# An antibody Fv against a Paraburkholderia OB-fold protein

The target was an OB-fold nucleic acid binding domain-containing protein from Paraburkholderia, possibly a single domain of it.

Target sequence: MIVLSSDEVVLRLEHIAREEGRHTFISGRLRVDAEYVGDMGQVYFRVNGVGALRNAVIRAIDEARLNQTMMV

Starting Fv: VH: QVHLVQSGAEVKKPGASVKVSCKASGYTFTNSAMHWVRQAPGQRLEWMGWIYTLDGSTRYSQKFQDRVTITRDTSASTAYMELSSLRSEDTAVYYCALVIFIDQPHPEIIWGQGTMVTVSS VL: DIVMTQSPDSLAVSLGERATINCKSSQNLSFEEYGLTALAWYQQKPGQPPKLLFYWASTRASGVPDRFSGSGSGTDFTLTISSLQAEDVAVYYCHQYYKSPQTFGGGTKVEIK

Structure prediction before any mutation:
């Protein structure tokens, strides 16, 4: 099974959101919404409903993966 | 303190190509989009497309899609717009505009000074 | 393509008087889920690039004087200058960024009467 890096997950979210208007990534308790509002090229993110910059989204995905590993 | 500087005016013959550069100073390309907009003398602004500066993804106006190529060089903080198969109606001032979102959904928009491209026989 | 229609094409207003510029889109520009309307206003003076005045229809851009206001929703939008100043002589454009291709209005030239 191929596991995408957190950077690759965010890149895919951006590409999908630009084409479809929005896309959601869920990992455990983490919810990331990618939203493309208007034709300005930039995708907006929410982490559990709260606006977040791209680097913060990457860190949130990294943290969610670590927490899932440690819970087992 | 972000400033966009475009390359100088160009005079071209029909059928040629032009490549206009747009350098961002005081800003490193990150999560932002560079747009290209032109304005023929006495006419309205016309959107040509954008490039997402991080990954180079582009979107073009269908009107220009077969003639325009937008690229960027992240290390130089520079974007480029190349328009091929020039016609006299391509005579215009070409602008770059950098769209930066500091607080979603509030953009900051910085415009270059414009580049005059004249296409004449 | 979304057609943006401005009126009037030109407007002469005495200093200190109200200037009103209208813009109509051929399609609704609102993202109702987000409460956002993808409409901007620009001011352009001769030999200069456009300057952003408003985005999301009514949100004032940084450094734009209080005498300017943007309003409207759906397909009908208005830019108002409550007390015209000499430095407000310019061409004004509305701009939709709801979907590709982004389009601009034909412009409204504002002059002192």
């Amino acid at each position: 099974m191929i596991v995408l890096s957190s950077d690759e997950v965010v890149l895919r979210l951006e590409h999908i959101a630009r084409e479809e208007g929005r896309h959601t990534f869920i990992s455990g308790r983490l919810r990331v919404d990618a939203e493309y509002v208007g034709d300005m090229g930039q995708v907006y993110f929410r982490v559990n409903g709260v606006g977040a910059l791209r680097n913060a989204v990457i860190r949130a995905i990294d943290e969610a993966r670590l927490n899932q590993t440690m819970m087992v | 303190q972000v400033h966009l500087v475009q390359s100088g005016a160009e005079v071209k013959k029909p059928g040629a190509s032009v490549k206009v550069s747009c350098k961002a100073s005081g800003y490193t390309f990150t999560n932002s989009a560079m747009h290209w907009v032109r304005q023929a003398p006495g006419q309205r602004l016309e959107w040509m497309g954008w490039i997402y500066t991080l990954d180079g993804s582009t979107r073009y106006s269908q009107k220009f899609q077969d003639r325009v190529t937008i690229t960027r060089d992240t290390s130089a903080s520079t974007a480029y717009m190349e328009l091929s198969s020039l016609r006299s109606e391509d005579t215009a001032v070409y602008y770059c505009a950098l769209v930066i979102f500091i607080d979603q959904p509030h953009p900051e928009i910085i415009w270059g000074q414009g580049t005059m491209v004249t296409v004449s026989s | 393509d979304i057609v943006m229609t401005q009126s009037p094409d030109s407007l002469a207003v005495s200093l200190g008087e109200r200037a009103t510029i209208n813009c109509k889109s051929s399609q609704n520009l609102s993202f109702e889920e987000y409460g956002l309307t993808a409409l901007a206003w620009y001011q352009q003076k001769p030999g200069q690039p456009p300057k952003l005045l408003f985005y999301w229809a009514s949100t004032r851009a940084s450094g734009v004087p209080d005498r300017f206001s943007g309003s409207g929703s759906g397909t009908d939008f208005t830019l108002t200058i409550s007390s015209l100043q000499a430095e407000d002589v310019a061409v004004y454009y509305c701009h939709q960024y709801y979907k590709s291709p982004q389009t601009f209005g034909g412009g409204t030239k504002v002059e002192i009467k």

All structures and effects on binding described here were computed by a predictive model, and none was measured.

## CDR-H3 and the light-chain rim

The first design changed H:Gln104 to Glu in CDR-H3, where the glutamine lay against the target's Tyr44. (H: and L: mark the antibody's heavy and light chains, each numbered sequentially; unprefixed residues are the target's.) The predicted hold on the target stayed about as it was, so the starting Fv remained the working design. Glutamate rested on Tyr44 too, suggesting that this contact tolerated a charge.

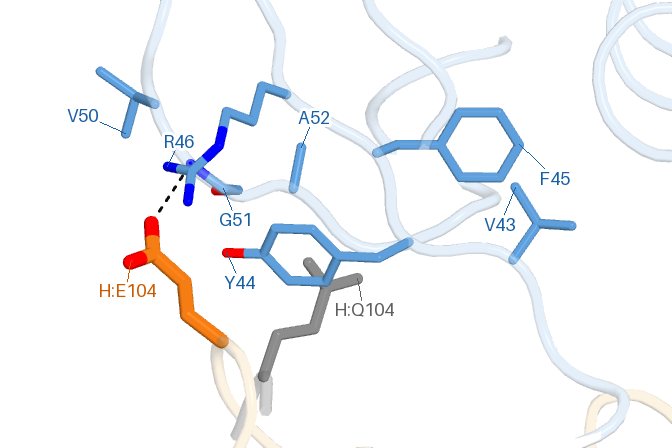
H:Gln104 to Glu near Tyr44 and Phe45, with the old side chain gray, the new one orange and target residues blue. Each close-up shows one of several predicted models, with close polar atoms joined by dashes; a bond that most other predictions lack is treated as absent in the text.

Next, H:Gln104 to Met was combined with L:Glu33 to Trp and L:Trp56 to Glu. In CDR-L1, L:Glu33 had formed a salt bridge with Arg22, while L:Trp56 in CDR-L2 had covered Val37. Predicted affinity fell far below that of the working design, and the model could not place the antibody reliably. Removing an ion pair and putting a charge beside a valine were both plausible causes, but could not be separated from the methionine's effect.

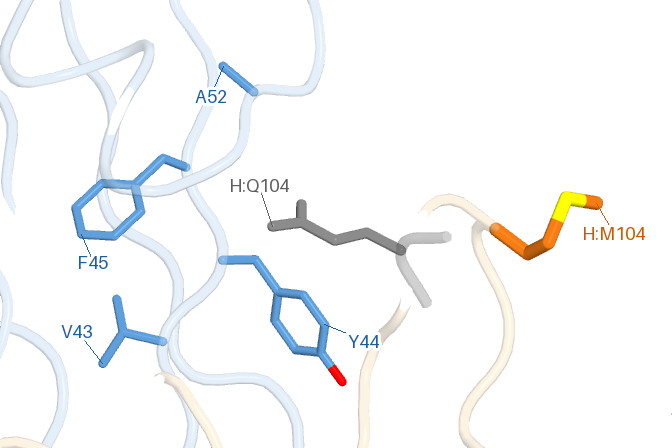
H:Gln104 to Met near Val43 and Tyr44, with the variant laid onto the earlier pose.

H:Pro105 to Gly removed a CDR-H3 ring that had leaned on Tyr44. This hurt predicted binding. Glycine only grazed Tyr44 and Gly51, and H:Val99 lost contact with Met40. The position probably needed a nonpolar side chain to meet the tyrosine.

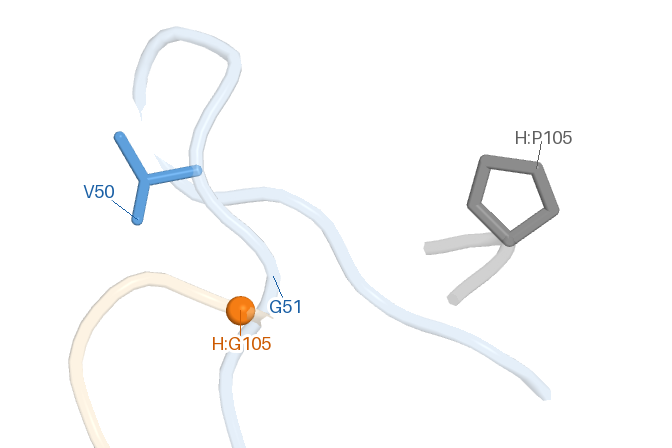
H:Pro105 to Gly near Val50 and Gly51, with the old binder laid onto the new pose.

## Around the Tyr36–Gln42 loop and the neighbouring helix

H:Trp50 to His was paired with L:Gln102 to His. The CDR-H2 tryptophan had touched Arg18 and Gly41 and hydrogen-bonded to Asp39, whose side chain and backbone also bonded to the CDR-L3 glutamine. The modelled grip was essentially unchanged, and the pair was left behind. H:His50 bonded to Tyr36 and Asp39, and L:His102 reproduced the glutamine's contacts, so polar interactions may have made up for the smaller ring at H:50.

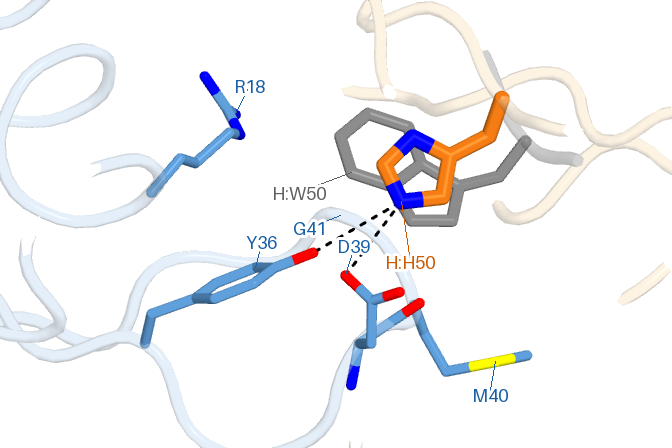
H:Trp50 to His among Arg18, Tyr36, Asp39 and Gly41.

Another design carried H:Leu54 to Phe, H:Ser57 to Gly and L:Tyr98 to Thr. In CDR-H2, the leucine had rested on Arg54 and the serine had brushed His15 and Arg18; the CDR-L3 tyrosine had skimmed Gly38 and Asp39. Computed affinity stood about level with the working design, which was retained. Phenylalanine added contact with Leu11, glycine found no lasting partner and threonine stayed peripheral. Loss of the H:Asp55–Arg18 salt bridge and of H:Val99's contact with Met40 may have offset any gain.

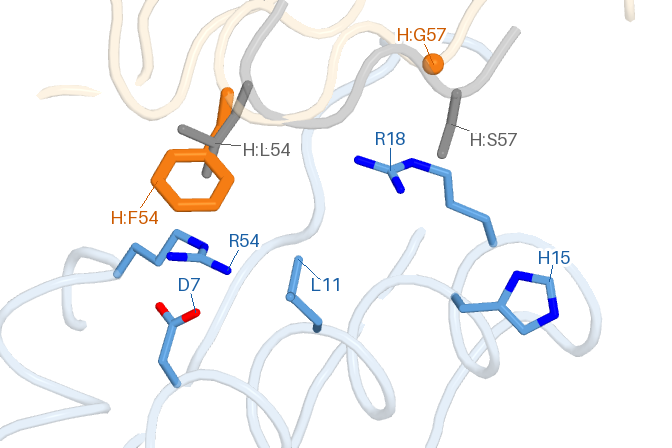
H:Leu54 to Phe and H:Ser57 to Gly near Leu11, His15, Arg18 and Arg54.

L:Tyr34 to Asn came with L:Tyr98 to Ser, at that same peripheral position. In CDR-L1, L:Tyr34 had hydrogen-bonded to Arg22 and lain across Glu35 and Val37. The pair was predicted to weaken binding. Asparagine hardly reached Glu35 or Val37, serine remained marginal, and several heavy-chain contacts shifted. I suspected the missing L:Tyr34 ring, although neither mutation was tested alone.

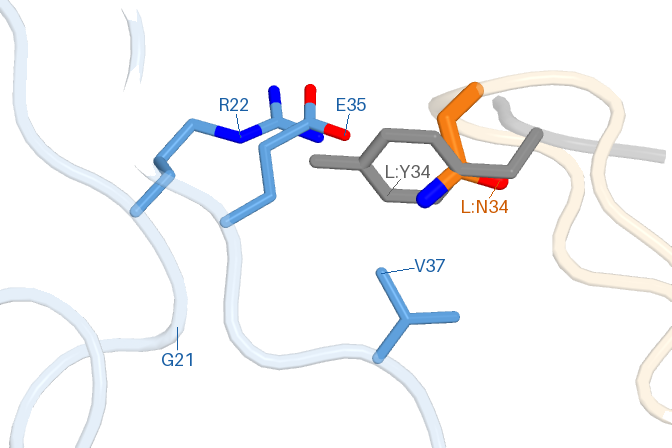
L:Tyr34 to Asn near Arg22, Glu35 and Val37.

H:Ile102 to Leu, L:Phe31 to Asn and L:Tyr98 to Pro were then made together. The CDR-H3 isoleucine, like L:Tyr98, had been at the fringe, just reaching Leu53, whereas the CDR-L1 phenylalanine had sat on Val37 and Gly38. The predicted hold became far looser, with no trustworthy pose. Asparagine may have been a poor cover for that nonpolar patch, or proline may have distorted CDR-L3.

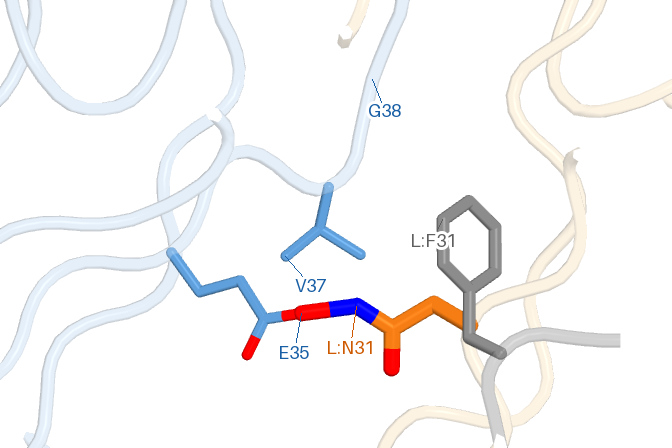
L:Phe31 to Asn near Glu35, Val37 and Gly38.

## The CDR3 loops

H:Val99 to Leu lengthened a CDR-H3 side chain that packed against Met40. Predicted affinity dropped below that of the working design. Leucine still met Met40, but H:Gln104 and H:Pro105 left Tyr44, and H:Asp55 lost its salt bridge to Arg18. The extra bulk may have nudged the loop out of position.

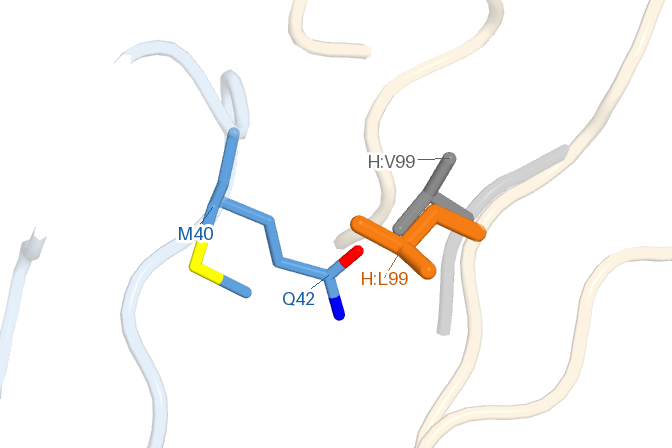
H:Val99 to Leu beside Met40 and Gln42, with the old binder laid onto the new pose.

H:Pro105 to Leu, at the Tyr44 contact, was combined with L:Ser100 to Leu, where the CDR-L3 serine had scarcely reached Asp39. The pair helped predicted binding and became the working design. H:Leu105 kept the contact with Tyr44, and L:Leu100 now pressed against Asp39. H:Trp50 and L:Gln102 gave up hydrogen bonds to the Asp39 side chain, and the H:Asp55–Arg18 bridge went too. Added packing seemingly outweighed those losses, though neither leucine could be credited alone.

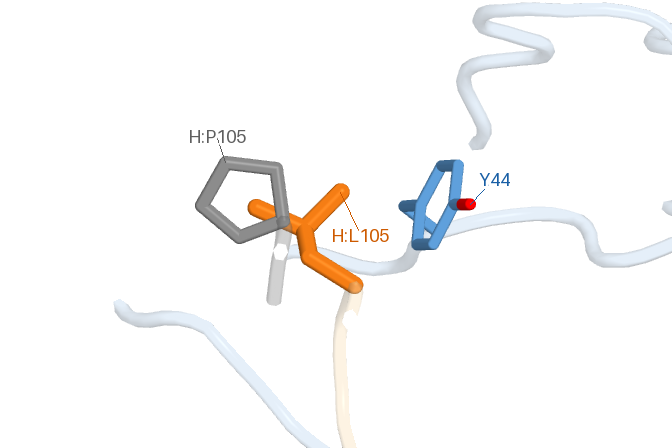
H:Pro105 to Leu beside Tyr44.

On this background came H:Phe101 to Tyr, H:Asp103 to Glu and L:Trp56 to Met. In CDR-H3, the phenylalanine had rested on Gly41 and Gln42, and the aspartate's backbone had bonded to Gln42; the tryptophan still covered Val37. The modelled grip was much weaker, and no dependable complex emerged. A hydroxyl crowding the target loop or the loss of the broad tryptophan ring could have been responsible.

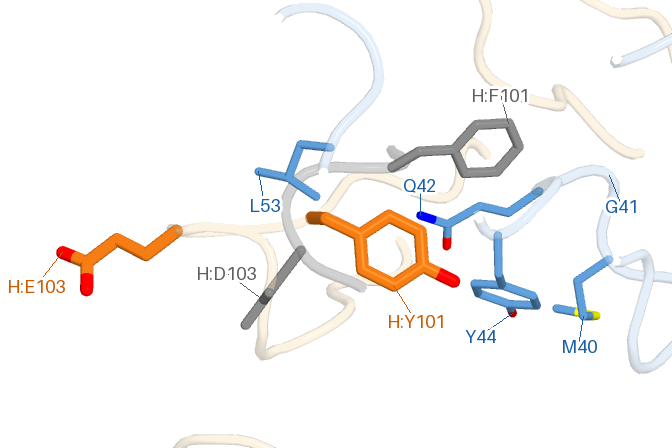
H:Phe101 to Tyr and H:Asp103 to Glu near Gly41, Gln42 and Tyr44, with the variant laid onto the earlier pose.

## Arg18 and the Met40–Gln42 stretch

The next design combined H:Tyr52 to Glu, H:Ser57 to Ala and L:Phe31 to Tyr. The CDR-H2 tyrosine had hydrogen-bonded to Glu14 and lain against Glu14 and Arg18. The serine had grazed Arg18, and the phenylalanine had covered Val37 and Gly38. Computed affinity stood far below the working design's, and the pose was uncertain. Repulsion between the new glutamate and Glu14 seemed the likeliest cause, but was not isolated.

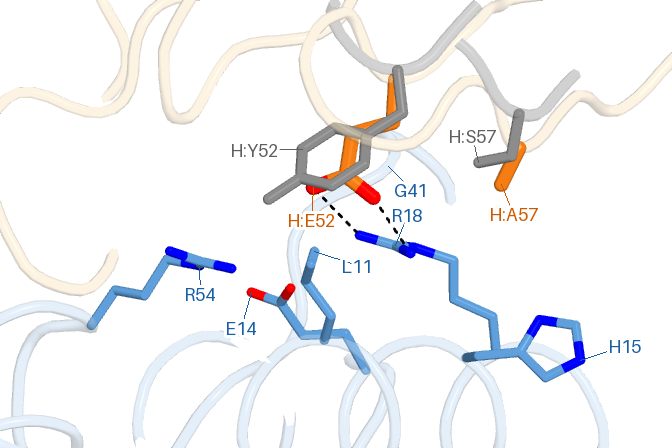
H:Tyr52 to Glu and H:Ser57 to Ala near Glu14, His15 and Arg18.

H:Ala33 to Ser was joined by H:Ser57 to Asp and H:Phe101 to Ile. The CDR-H1 alanine had only brushed Met40 and the serine Arg18, while the phenylalanine had lain on Gly41 and Gln42. Together they improved predicted binding and were carried forward. H:Ser33 bonded to the Met40 backbone, H:Asp57 formed a salt bridge with Arg18, and H:Ile101 packed against Gln42 and Tyr44. The backbones of H:Asn31 and H:Val99 also bonded to Gln42, although H:Arg59 let go of Arg18 and Asp39. A closer fit around the target loop probably contributed, but no single mutation could take the credit.

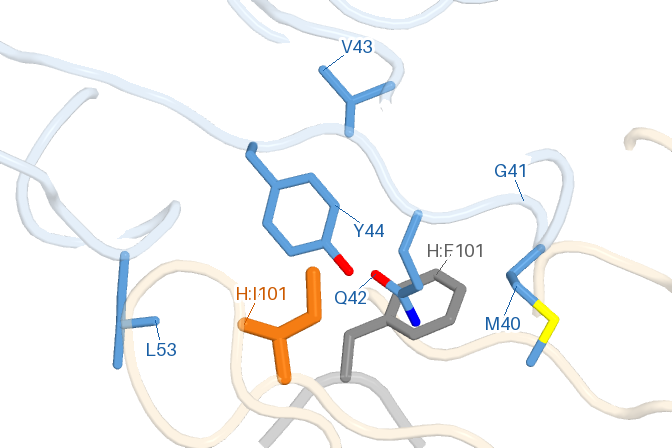
H:Phe101 to Ile near Gly41, Gln42 and Tyr44.

H:Ser33 to Thr then added a methyl group to the residue that bonded to the Met40 backbone. The predicted hold tightened, making this the working design. Threonine kept that bond, packed against Gly41 and hydrogen-bonded to Gln42. Elsewhere, L:Tyr34 bonded to Arg22 and H:Asp57 lost its salt bridge. The methyl probably filled a small space beside the glycine while leaving the hydroxyl well placed.

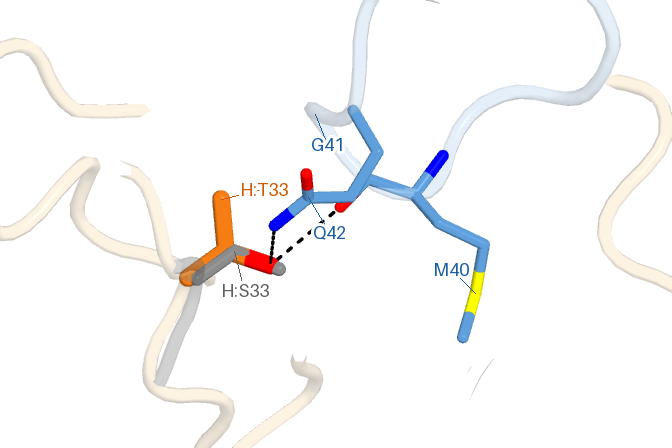
H:Ser33 to Thr beside Met40, Gly41 and Gln42.

H:Thr33 to Tyr put a much larger side chain against Met40, Gly41 and Gln42. Predicted affinity fell far below that of the working design. Tyrosine bonded to Arg18 and the Gly41 backbone, and the H:Asp57 salt bridge returned, but the bonds to Met40 and Gln42 vanished and H:Ile101 left Tyr44. The site apparently suited a hydroxyl close to the main chain, with too little room for a ring.

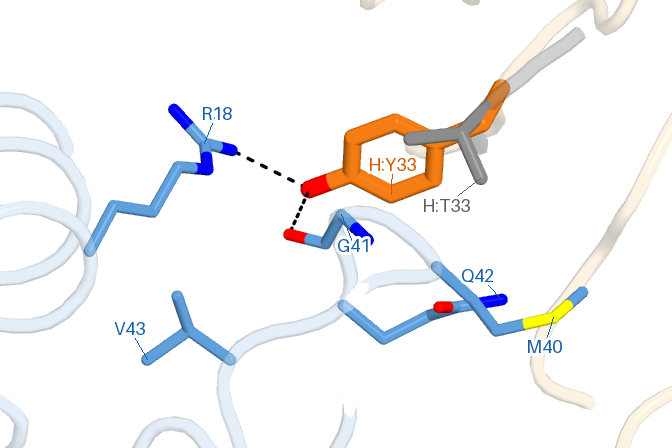
H:Thr33 to Tyr near Arg18, Met40, Gly41 and Gln42.

## CDR-H3 beside Gly51

H:Gln104 to Glu was tried again, with the glutamine now lying against Gly51. It neither clearly helped nor hurt predicted binding and was not kept. Glutamate made the same contact, again suggesting indifference to the charge.

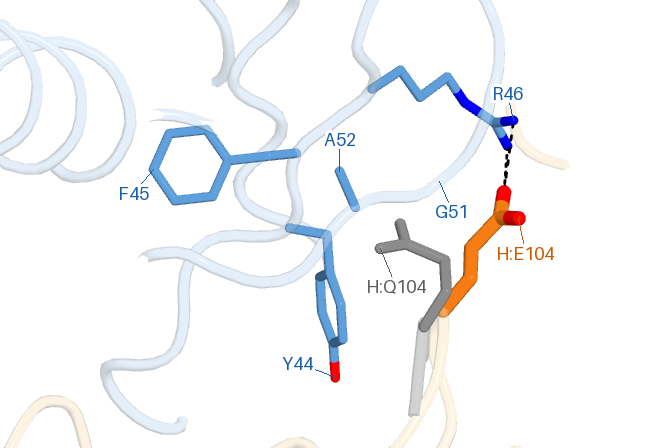
H:Gln104 to Glu near Tyr44, Gly51 and Ala52.

## What the target favored

The best design overall carried H:Ala33 to Thr, H:Ser57 to Asp, H:Phe101 to Ile, H:Pro105 to Leu and L:Ser100 to Leu. It had a confidently modelled interface and was predicted to bind far better than the starting Fv.

Final Fv: VH: QVHLVQSGAEVKKPGASVKVSCKASGYTFTNSTMHWVRQAPGQRLEWMGWIYTLDGDTRYSQKFQDRVTITRDTSASTAYMELSSLRSEDTAVYYCALVIIIDQLHPEIIWGQGTMVTVSS VL: DIVMTQSPDSLAVSLGERATINCKSSQNLSFEEYGLTALAWYQQKPGQPPKLLFYWASTRASGVPDRFSGSGSGTDFTLTISSLQAEDVAVYYCHQYYKLPQTFGGGTKVEIK

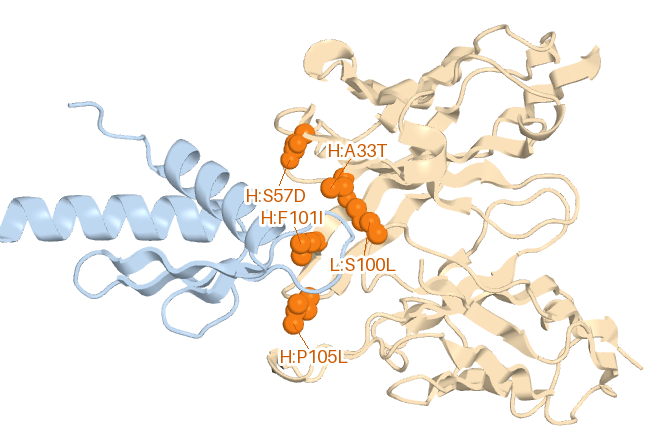
The final complex, with the target pale blue, the binder pale orange and side chains that differ from the start as orange spheres.

The predictions favored a close fit around the target's Val37–Gln42 loop. The clearest preference was for a small hydroxyl-bearing residue at H:33, best of all threonine, bonding to the Met40 backbone alongside H:His35. Met40 was enclosed by H:Trp50, L:Tyr97 and H:Val99, where valine beat leucine. Aliphatic side chains at H:101 and H:105 suited Tyr44, and leucine at L:100 rested on Asp39, though all arrived in combinations.

The models also favored keeping L:Phe31, L:Tyr34 and L:Trp56 around Val37, L:Glu33 opposite Arg22, and H:Tyr52 against Glu14 and Arg18. Every design that altered one of these fared worse, always with other mutations present. H:104 accepted glutamine or glutamate, and salt bridges to Arg18 were a poor guide to the outcome. The predictions argued against extra bulk at H:99, a large ring at H:33, glycine at H:105 and, more tentatively, an acid facing Glu14 or less aromatic cover on Val37.